# Side-chain variants of a minibinder against an ADF-H domain

The binder covered a largely hydrophobic helix on the target, the serine-rich loop leading into it, and charged residues on the neighboring strands. The target was an ADF-H domain-containing protein from Syngnathidae, and the 93-residue minibinder faced it with helices 2 and 3. All structures and outcomes were computer predictions based on a model's assessment of the interface, and none was measured.

Target sequence: MMGTKLDDALQQKLRNLIHHKHALIFKLDDLFLVLDQEHENISLDDLRNKIPENQPRIIAYAYDYNGPSGTTTFHKMVIFVKPESSPGCSIRTLMAYAFSVGLVKDAMLTSTSLEILNKNDLTEQWVKNQLAR

Starting binder: SPSDEEFRAELKSIFEEYPDKSEDFRSRLFEVLRKVLARLVEEYGPAAARVLRQNKEKARDLADRVERADSADEAAELVRDFRRDRIREIRRQ

Here is the predicted structure of the unmutated complex.
């Protein structure tokens, strides 16, 4: 099968993504999902500033959410940043990114994924609203 | 099928609204293709999800061919053919 690939070292890294505010940012190199950036103890507001305006990215992020019921829950989430304008990015490549979200979710052992069309929407309040749904 | 007619209508709208095939055309077309994949899972459950995971290259090829299509009708036929082939494969599960 000629699918998107995530090497064993990165799968292990995603499995071990267990600390609040730890982020891994991925991009596609051909069919390989590669690590673009890693950040420890990064807020969502600062994370927003680390991603490009006009290129897709897949972000693995760990977050302690304080819900409206007063409970704290640990979330591992995959955030697909698919800008409305991605010059030079074919629909074939966007589809490869979309399939890669599943690979990252599986490696993190999470069912939680979010999608953003504008990186400026990536805020703590927006994420809390998505998680409260 | 009702799904094939729906996708044809959506594709016609996209081709009419974006005749220059701008970035908005690519974005809208991508979303229709994601809907096509999701609809198969909705219609046929886990067997569809397995077949789609086994056919990621064919889904990317569909995306490439639909992006290059000269008309909404050509794109709709490509989508219809993709769905037909995947449904046959699903039914063999």
């Amino acid at each position: 099968m000629m699918g998107t690939k995530l090497d064993d070292a990165l799968q292990q890294k995603l499995r071990n993504l267990i600390h609040h505010k730890h982020a891994l940012i991925f991009k596609l190199d051909d069919l390989f999902l590669v690590l673009d950036q890693e950040h420890e103890n990064i807020s969502l507001d600062d994370l927003r500033n680390k991603i490009p305006e006009n290129q897709p990215r897949i972000i693995a992020y760990a977050y302690d959410y304080n819900g409206p019921s007063g409970t704290t829950t640990f979330h591992k989430m995959v955030i697909f940043v698919k800008p409305e304008s991605s010059p030079g990015c074919s629909i074939r490549t966007l589809m490869a990114y979309a399939f890669s979200v599943g690979l990252v979710k599986d490696a993190m052992l999470t069912s939680t994924s979010l999608e953003i069309l504008n990186k400026n929407d990536l805020t703590e309040q927006w994420v809390k609203n998505q998680l409260a749904r | 099928s009702p799904s094939d007619e729906e996708f044809r209508a959506e594709l016609k709208s996209i081709f009419e609204e974006y005749p220059d095939k701008s970035e908005d055309f690519r974005s809208r077309l991508f979303e229709v293709l994601r809907k096509v994949l999701a609809r198969l899972v909705e219609e046929y459950g886990p067997a569809a999800a397995r077949v789609l995971r086994q056919n990621k290259e064919k889904a990317r090829d569909l995306a490439d061919r639909v992006e290059r299509a000269d008309s909404a009708d050509e794109a709709a036929e490509l989508v219809r053919d993709f769905r037909r082939d995947r449904i046959r494969e699903i039914r063999r599960q």

Each mutant was built on the best design so far, the incumbent, and compared with it. All mutations were in the binder, and they were carried forward only when a mutant became the incumbent.

## Helix 2 and the polar rim

The first mutant, p.Asp24Arg with p.Glu31Arg, scored above the starting design and became the incumbent. Binder Glu31 had lain near the like-charged target Glu115, whereas Arg31 formed a salt bridge with target Glu84. Position 24 made no steady contact before or after. Exchanging repulsion for attraction plausibly suited this acidic rim, although neither mutation was tested alone.

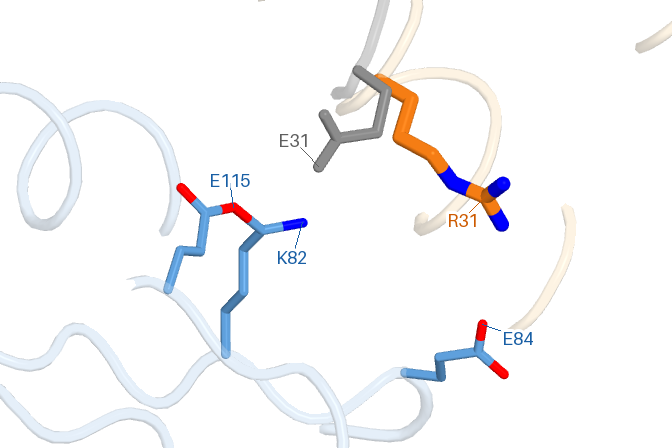
Binder p.Glu31Arg, with the old side chain in gray, the new one in orange, and target Lys82, Glu84 and Glu115 in blue. In every panel, a dashed line is a polar contact in that particular model; some don't hold up in repeat predictions, and the text doesn't count them.

Adding p.Glu23Ala and p.Leu29Val was expected to enhance affinity, and both were carried forward. Binder Glu23 had hydrogen-bonded to the backbone of target Ser86, while Ala23 rested against target Ser85. Val29 kept the leucine's contact with target Ile91. Binder Arg26 and Glu67 gained contact with target Ser90, and binder Phe30 lost its contact with target Lys82. The smaller side chains may have let the binder settle against the loop.

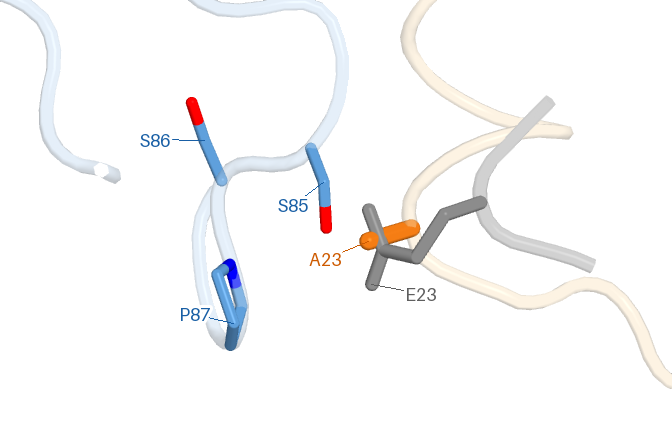
Binder p.Glu23Ala beside target Ser85, Ser86 and Pro87.

## Both binder helices along the target helix

With p.Arg34Lys and p.Glu67Trp, predicted affinity was far lower, and the binder could not be placed reliably. In the incumbent, Arg34 formed a salt bridge with target Glu115, and Glu67 hydrogen-bonded to the backbone of target Ile91. Lysine has a shorter reach than arginine and tryptophan lacks a carboxylate, so either link could have suffered.

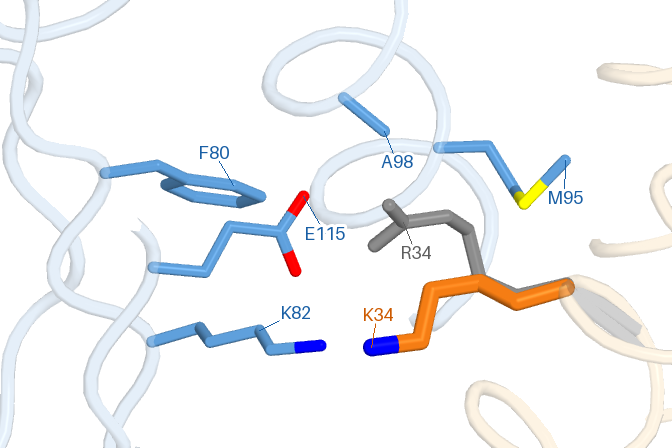
Binder p.Arg34Lys, superposed on the incumbent's pose, with target Lys82, Ala98 and Glu115.

The pair p.Phe30Met and p.Asp64Trp scored far below the incumbent and gave no trustworthy complex. Binder Phe30 had nestled against target Leu94, Met95 and Ala98, while Asp64 lay against target Arg92. A flexible methionine may have been a poor substitute for the aromatic ring, but this mutant alone could not separate the two mutations.

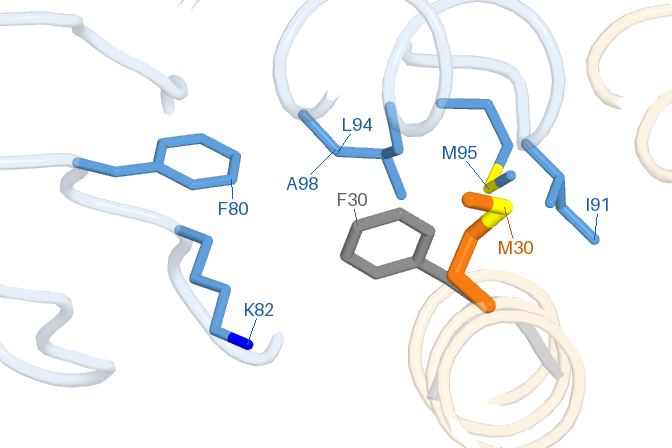
Binder p.Phe30Met, superposed on the incumbent's pose, with target Leu94, Met95 and Ala98.

On its own, p.Ala63Asp was predicted to be very harmful, leaving the binding mode uncertain. Ala63, on binder helix 3, had sat directly against target Ile91. Aspartate probably forced a larger, charged group against that hydrophobic side chain, where shedding water would be costly.

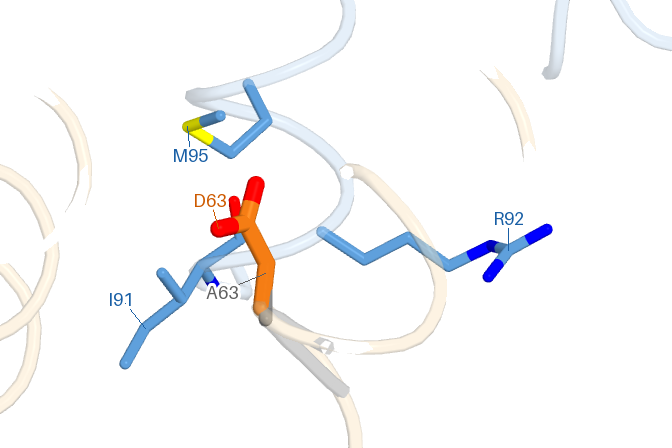
Binder p.Ala63Asp, overlaid on the incumbent's pose, with target Ile91, Arg92 and Met95.

Combining p.Arg26Trp with p.Ala59Leu was expected to reduce affinity sharply. Binder Arg26 had hydrogen-bonded to the backbone of target Cys89 and lain along Ser90 and Ile91, while binder Ala59 touched target Phe99. Extra bulk at either site may have crowded the interface, but there was no dependable structure to confirm this.

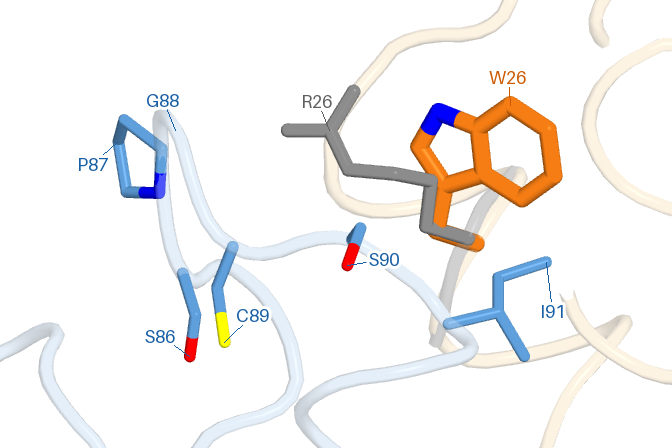
Binder p.Arg26Trp, overlaid on the incumbent's pose, with target Cys89, Ser90 and Ile91.

The mutant carrying p.Glu57Leu and p.Glu67Leu scored far below the incumbent, and its position on the target was unresolved. Binder Glu57 had touched target Met2. Leucine at 67 might seem a match for the hydrophobic target Ile91, but its side chain could not replace the glutamate's hydrogen bond to that residue's backbone.

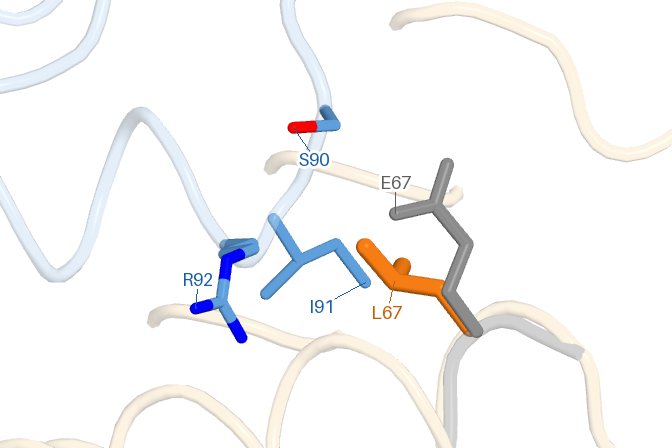
Binder p.Glu67Leu, superposed on the incumbent's pose, with target Ser90, Ile91 and Arg92.

Pairing p.Lys56Thr with p.Glu67Leu was expected to hurt greatly, again without a credible placement. The long chain of binder Lys56 had lain against target Phe99, which a short, branched threonine might not reach. The mutation shared with the previous mutant cast suspicion on Leu67 without isolating it.

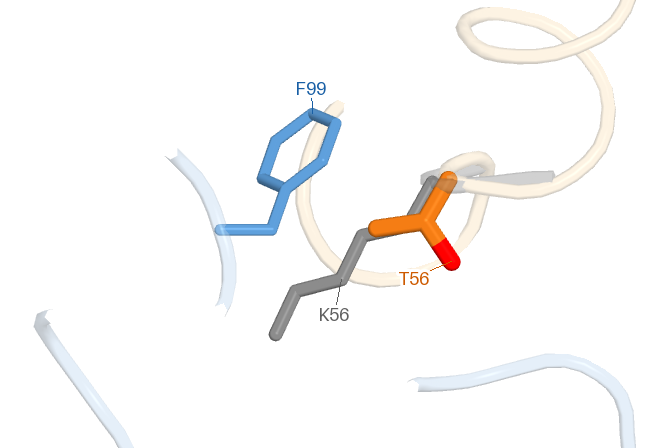
Binder p.Lys56Thr, superposed on the incumbent's pose, with target Phe99.

For p.Arg26Ser with p.Leu33Pro, predicted affinity was much lower, and no reliable complex emerged. Serine was probably too short to reproduce the bond from binder Arg26 to target Cys89. Binder Leu33 had only grazed target Ile91 and Met95, but proline interrupts helical hydrogen bonding and may have distorted helix 2 itself.

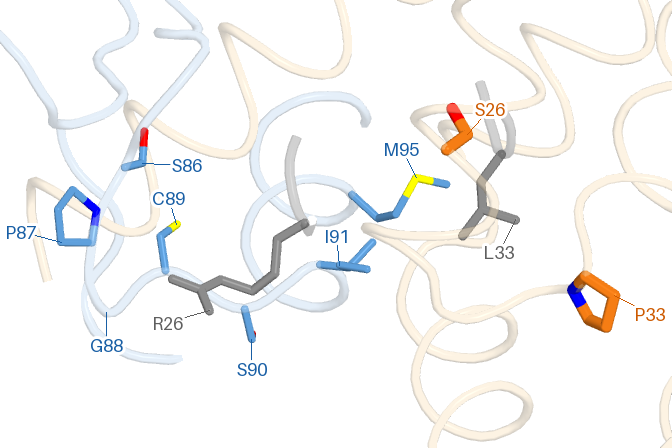
Binder p.Arg26Ser and p.Leu33Pro, overlaid on the incumbent's pose, with target Cys89, Ile91 and Met95.

Together, p.Ser27Asn and p.Asp64Trp were predicted to be harmless but offered no clear gain, so the incumbent stayed. Binder Asn27 kept the contact with target Glu84 and added hydrogen bonds to its backbone and to target Lys82. Trp64 lay against target Arg92 as aspartate had. Binder Arg60 lost its bond to the backbone of target Met2, perhaps offsetting the additions. The tolerance of Trp64 here suggested that Met30 had been the main liability in the earlier pair.

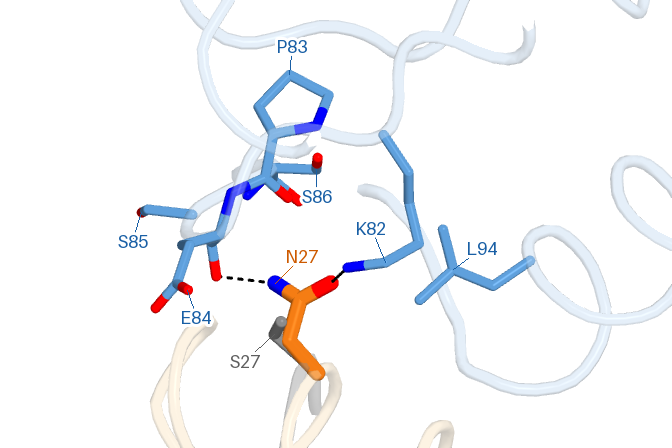
Binder p.Ser27Asn beside target Lys82, Glu84 and Ser85.

## The patch around target Leu94 and Met95

The combination of p.Phe30Val and p.Glu57Trp scored far below the incumbent. Binder Val30 touched target Ile91, Leu94 and Met95 but no longer reached Ala98, and Trp57 lost the contact with target Met2 without finding a steady replacement. The salt bridge from binder Arg31 to target Glu84 also disappeared. Valine may have underfilled the space that the ring had occupied.

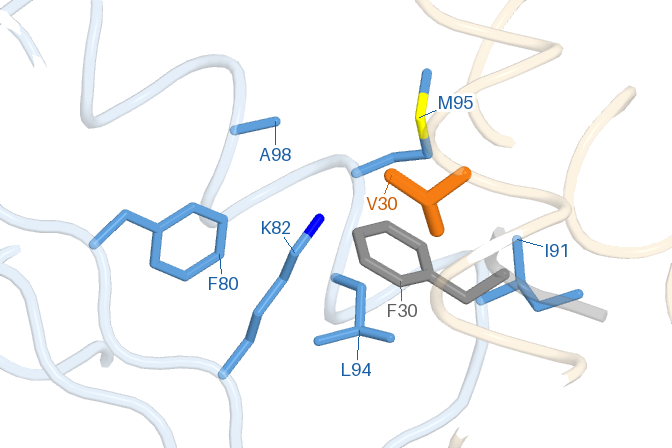
Binder p.Phe30Val among target Ile91, Leu94, Met95 and Ala98.

Introducing p.Phe30Leu with p.Leu37Tyr was expected to reduce affinity substantially. Binder Leu30 touched target Lys82, Leu94 and Met95 but, like valine, missed Ala98. Tyr37 kept the leucine's contacts with target Met95 and Phe99. These modest changes did not fully explain so large a drop, to which both the missing ring and the bulkier tyrosine could have contributed.

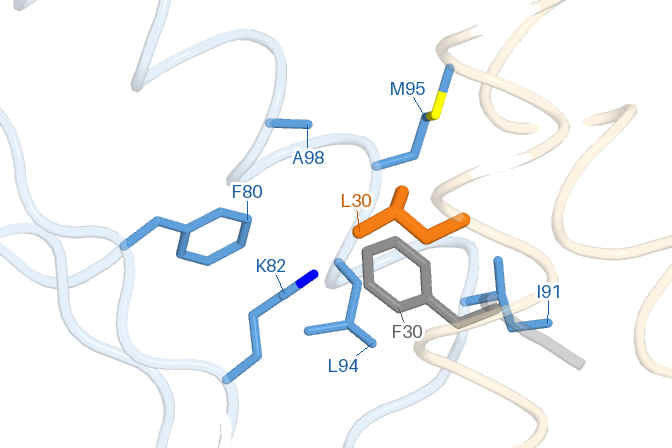
Binder p.Phe30Leu among target Lys82, Leu94, Met95 and Ala98.

The single mutation p.Phe30Gly was predicted to be severely harmful. Glycine only brushed target Ile91 and Met95, the binder shifted, and its Ser27 and Arg31 lost their contacts with target Glu84. This mutant isolated the importance of position 30. Alongside the methionine, valine and leucine mutants, it suggested that the patch needed the size and shape of phenylalanine as well as its hydrophobicity.

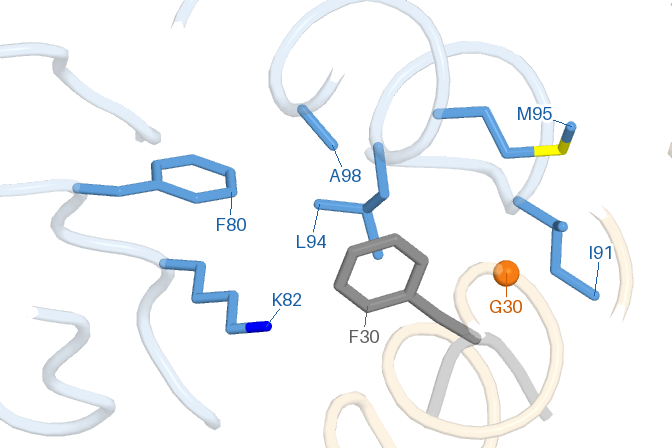
Binder p.Phe30Gly facing target Ile91, Leu94, Met95 and Ala98.

## The target loop and the two ends of its helix

With p.Lys56Glu and p.Glu67Trp, predicted affinity was far lower, and the binder's placement was uncertain. The mutations replaced binder residues that met opposite ends of the target helix, Lys56 at target Phe99 and Glu67 at target Ile91. Loss of the glutamate's hydrogen bond was again a plausible cause, though the charge reversal at 56 could not be excluded.

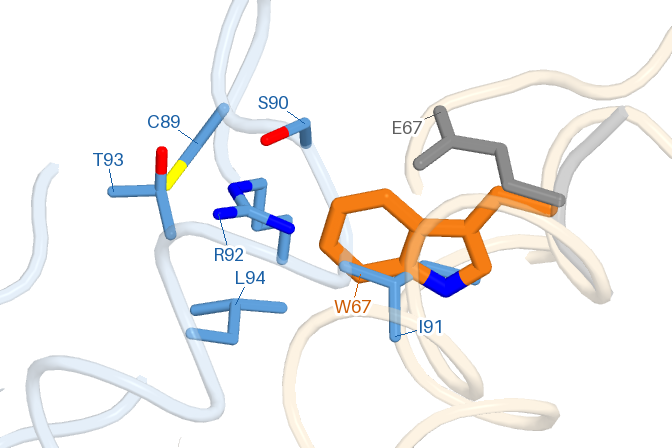
Binder p.Glu67Trp, superposed on the incumbent's pose, with target Ser90, Ile91 and Arg92.

The mutant with p.Arg24Lys and p.Arg26Glu scored about level with the incumbent and was not kept. Binder Arg24 formed a salt bridge with target Glu84 in this incumbent, whereas Lys24 scarcely reached it. Glu26 stayed against target Ile91 but lost the arginine's links to Cys89 and Ser90. Those links appeared dispensable, perhaps because binder Ser27 and Phe30 gained contacts with target Lys82.

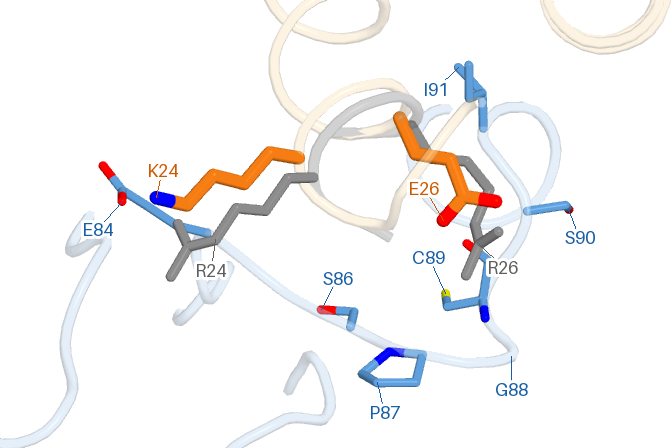
Binder p.Arg26Glu and p.Arg24Lys near target Glu84, Cys89, Ser90 and Ile91.

## Helix 3 opposite target Arg92 and Phe99

Alone, p.Arg60Leu was expected to help, and this mutant became the incumbent. Binder Arg60 had hydrogen-bonded to the backbone of target Met2 but held its positive charge near target Arg92. Leu60 gave up that bond, kept the packing against target Arg92 and Ala96, and added Met95 and Phe99, while its backbone hydrogen-bonded to Arg92. Relief of repulsion and fuller hydrophobic contact probably outweighed the lost bond.

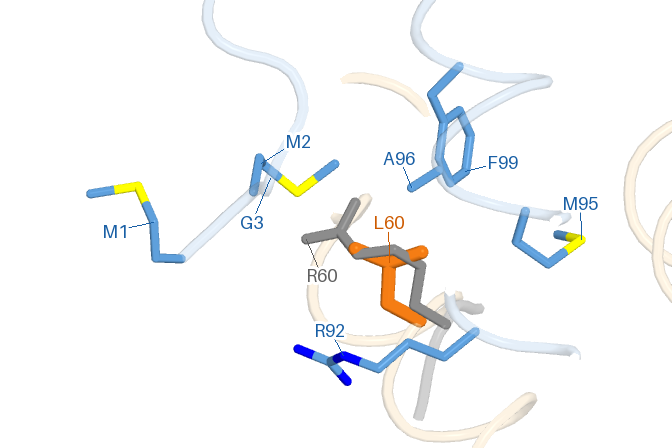
Binder p.Arg60Leu with target Met2, Arg92, Met95, Ala96 and Phe99.

The mutation p.Lys56Pro left predicted affinity essentially unchanged and was not retained. Binder Pro56 preserved the contact with target Phe99 and also touched target Met2. The position therefore seemed not to need a positive charge, and this part of helix 3 apparently accommodated a proline.

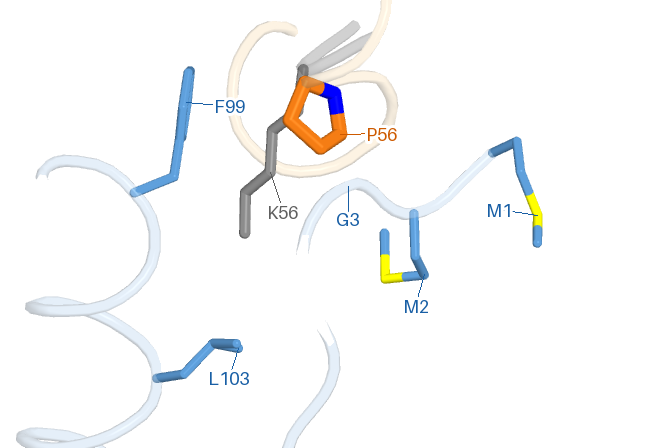
Binder p.Lys56Pro near target Met2, Phe99 and Leu103.

Tested singly, p.Glu67Trp scored far below the incumbent. Binder Trp67 still lay against target Ser90 and Ile91, but the hydrogen bond to the Ile91 backbone was gone. New contacts elsewhere, including a salt bridge from binder Asp61 to target Arg92, did not compensate. Backbone amides at the start of a helix often lack partners, so the glutamate probably capped the target helix in a way that neither tryptophan nor leucine could.

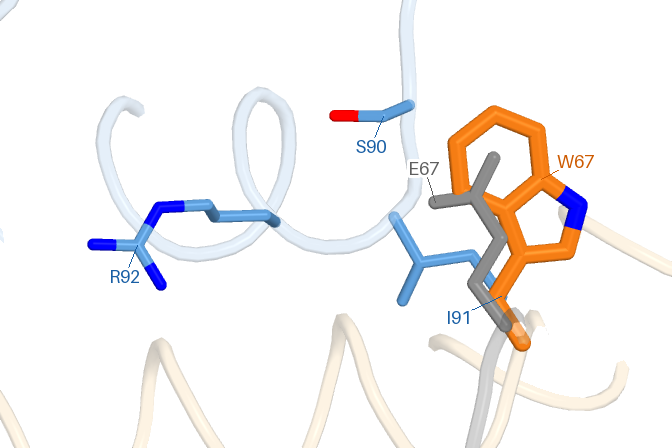
Binder p.Glu67Trp beside target Ser90, Ile91 and Arg92.

For p.Arg31Gln with p.Glu67Lys, predicted affinity was lower than the incumbent's. Binder Arg31 by then only skimmed target Glu84, and Gln31 had no steady partner. Lys67 touched target Ile91 but lost the backbone bond and the Ser90 contact, consistent with a need for a hydrogen-bond acceptor there. Binder Glu57, Asp61 and Asp64 gained salt bridges with target Arg92, while binder Leu60 lost contact with target Phe99.

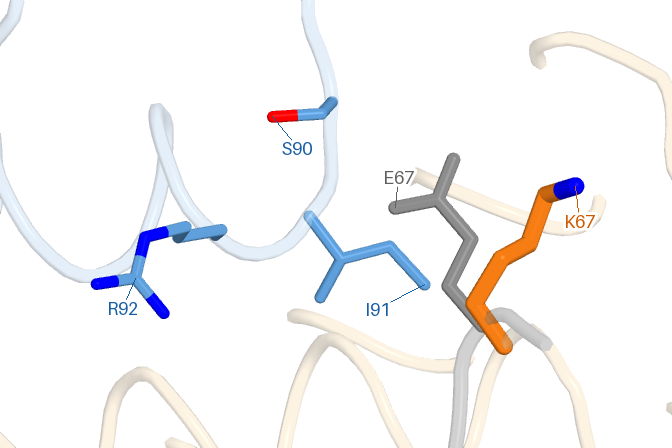
Binder p.Glu67Lys beside target Ser90, Ile91 and Arg92.

## The whole interface

The best design was the incumbent established by p.Arg60Leu, which also carried p.Glu23Ala, p.Asp24Arg, p.Leu29Val and p.Glu31Arg. It scored far above the start, and its interface was predicted with confidence.

Final binder: SPSDEEFRAELKSIFEEYPDKSARFRSRVFRVLRKVLARLVEEYGPAAARVLRQNKEKALDLADRVERADSADEAAELVRDFRRDRIREIRRQ

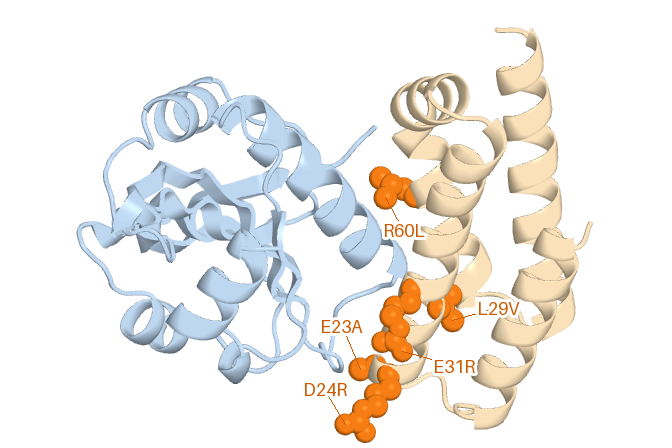
The final complex, with the target in pale blue, the binder in pale orange, and side chains that differ from the start as orange spheres.

The predictions favored a binder that covered the target helix with well-fitted nonpolar side chains: phenylalanine at 30 against target Leu94, Met95 and Ala98, leucine at 60 against target Met95, Ala96 and Phe99, and a small alanine at 63 against target Ile91. They also favored glutamate at 67, bonded to the target backbone where that helix began. Each of these choices had support from a single mutation. Evidence from pairs was less direct, but favored small residues at binder positions 23 and 29, arginine over acidic residues at 24 and 31, and retention of Arg34 opposite target Glu115.

Binder positions 24, 26, 27, 56 and 64 each tolerated at least one substitution, although extra polar contacts did not by themselves raise predicted affinity. The predictions argued against shrinking the side chain at 30, putting aspartate at 63 and removing the carboxylate at 67. More tentatively, they disfavored proline within helix 2 and like charges facing target Arg92 or Glu115.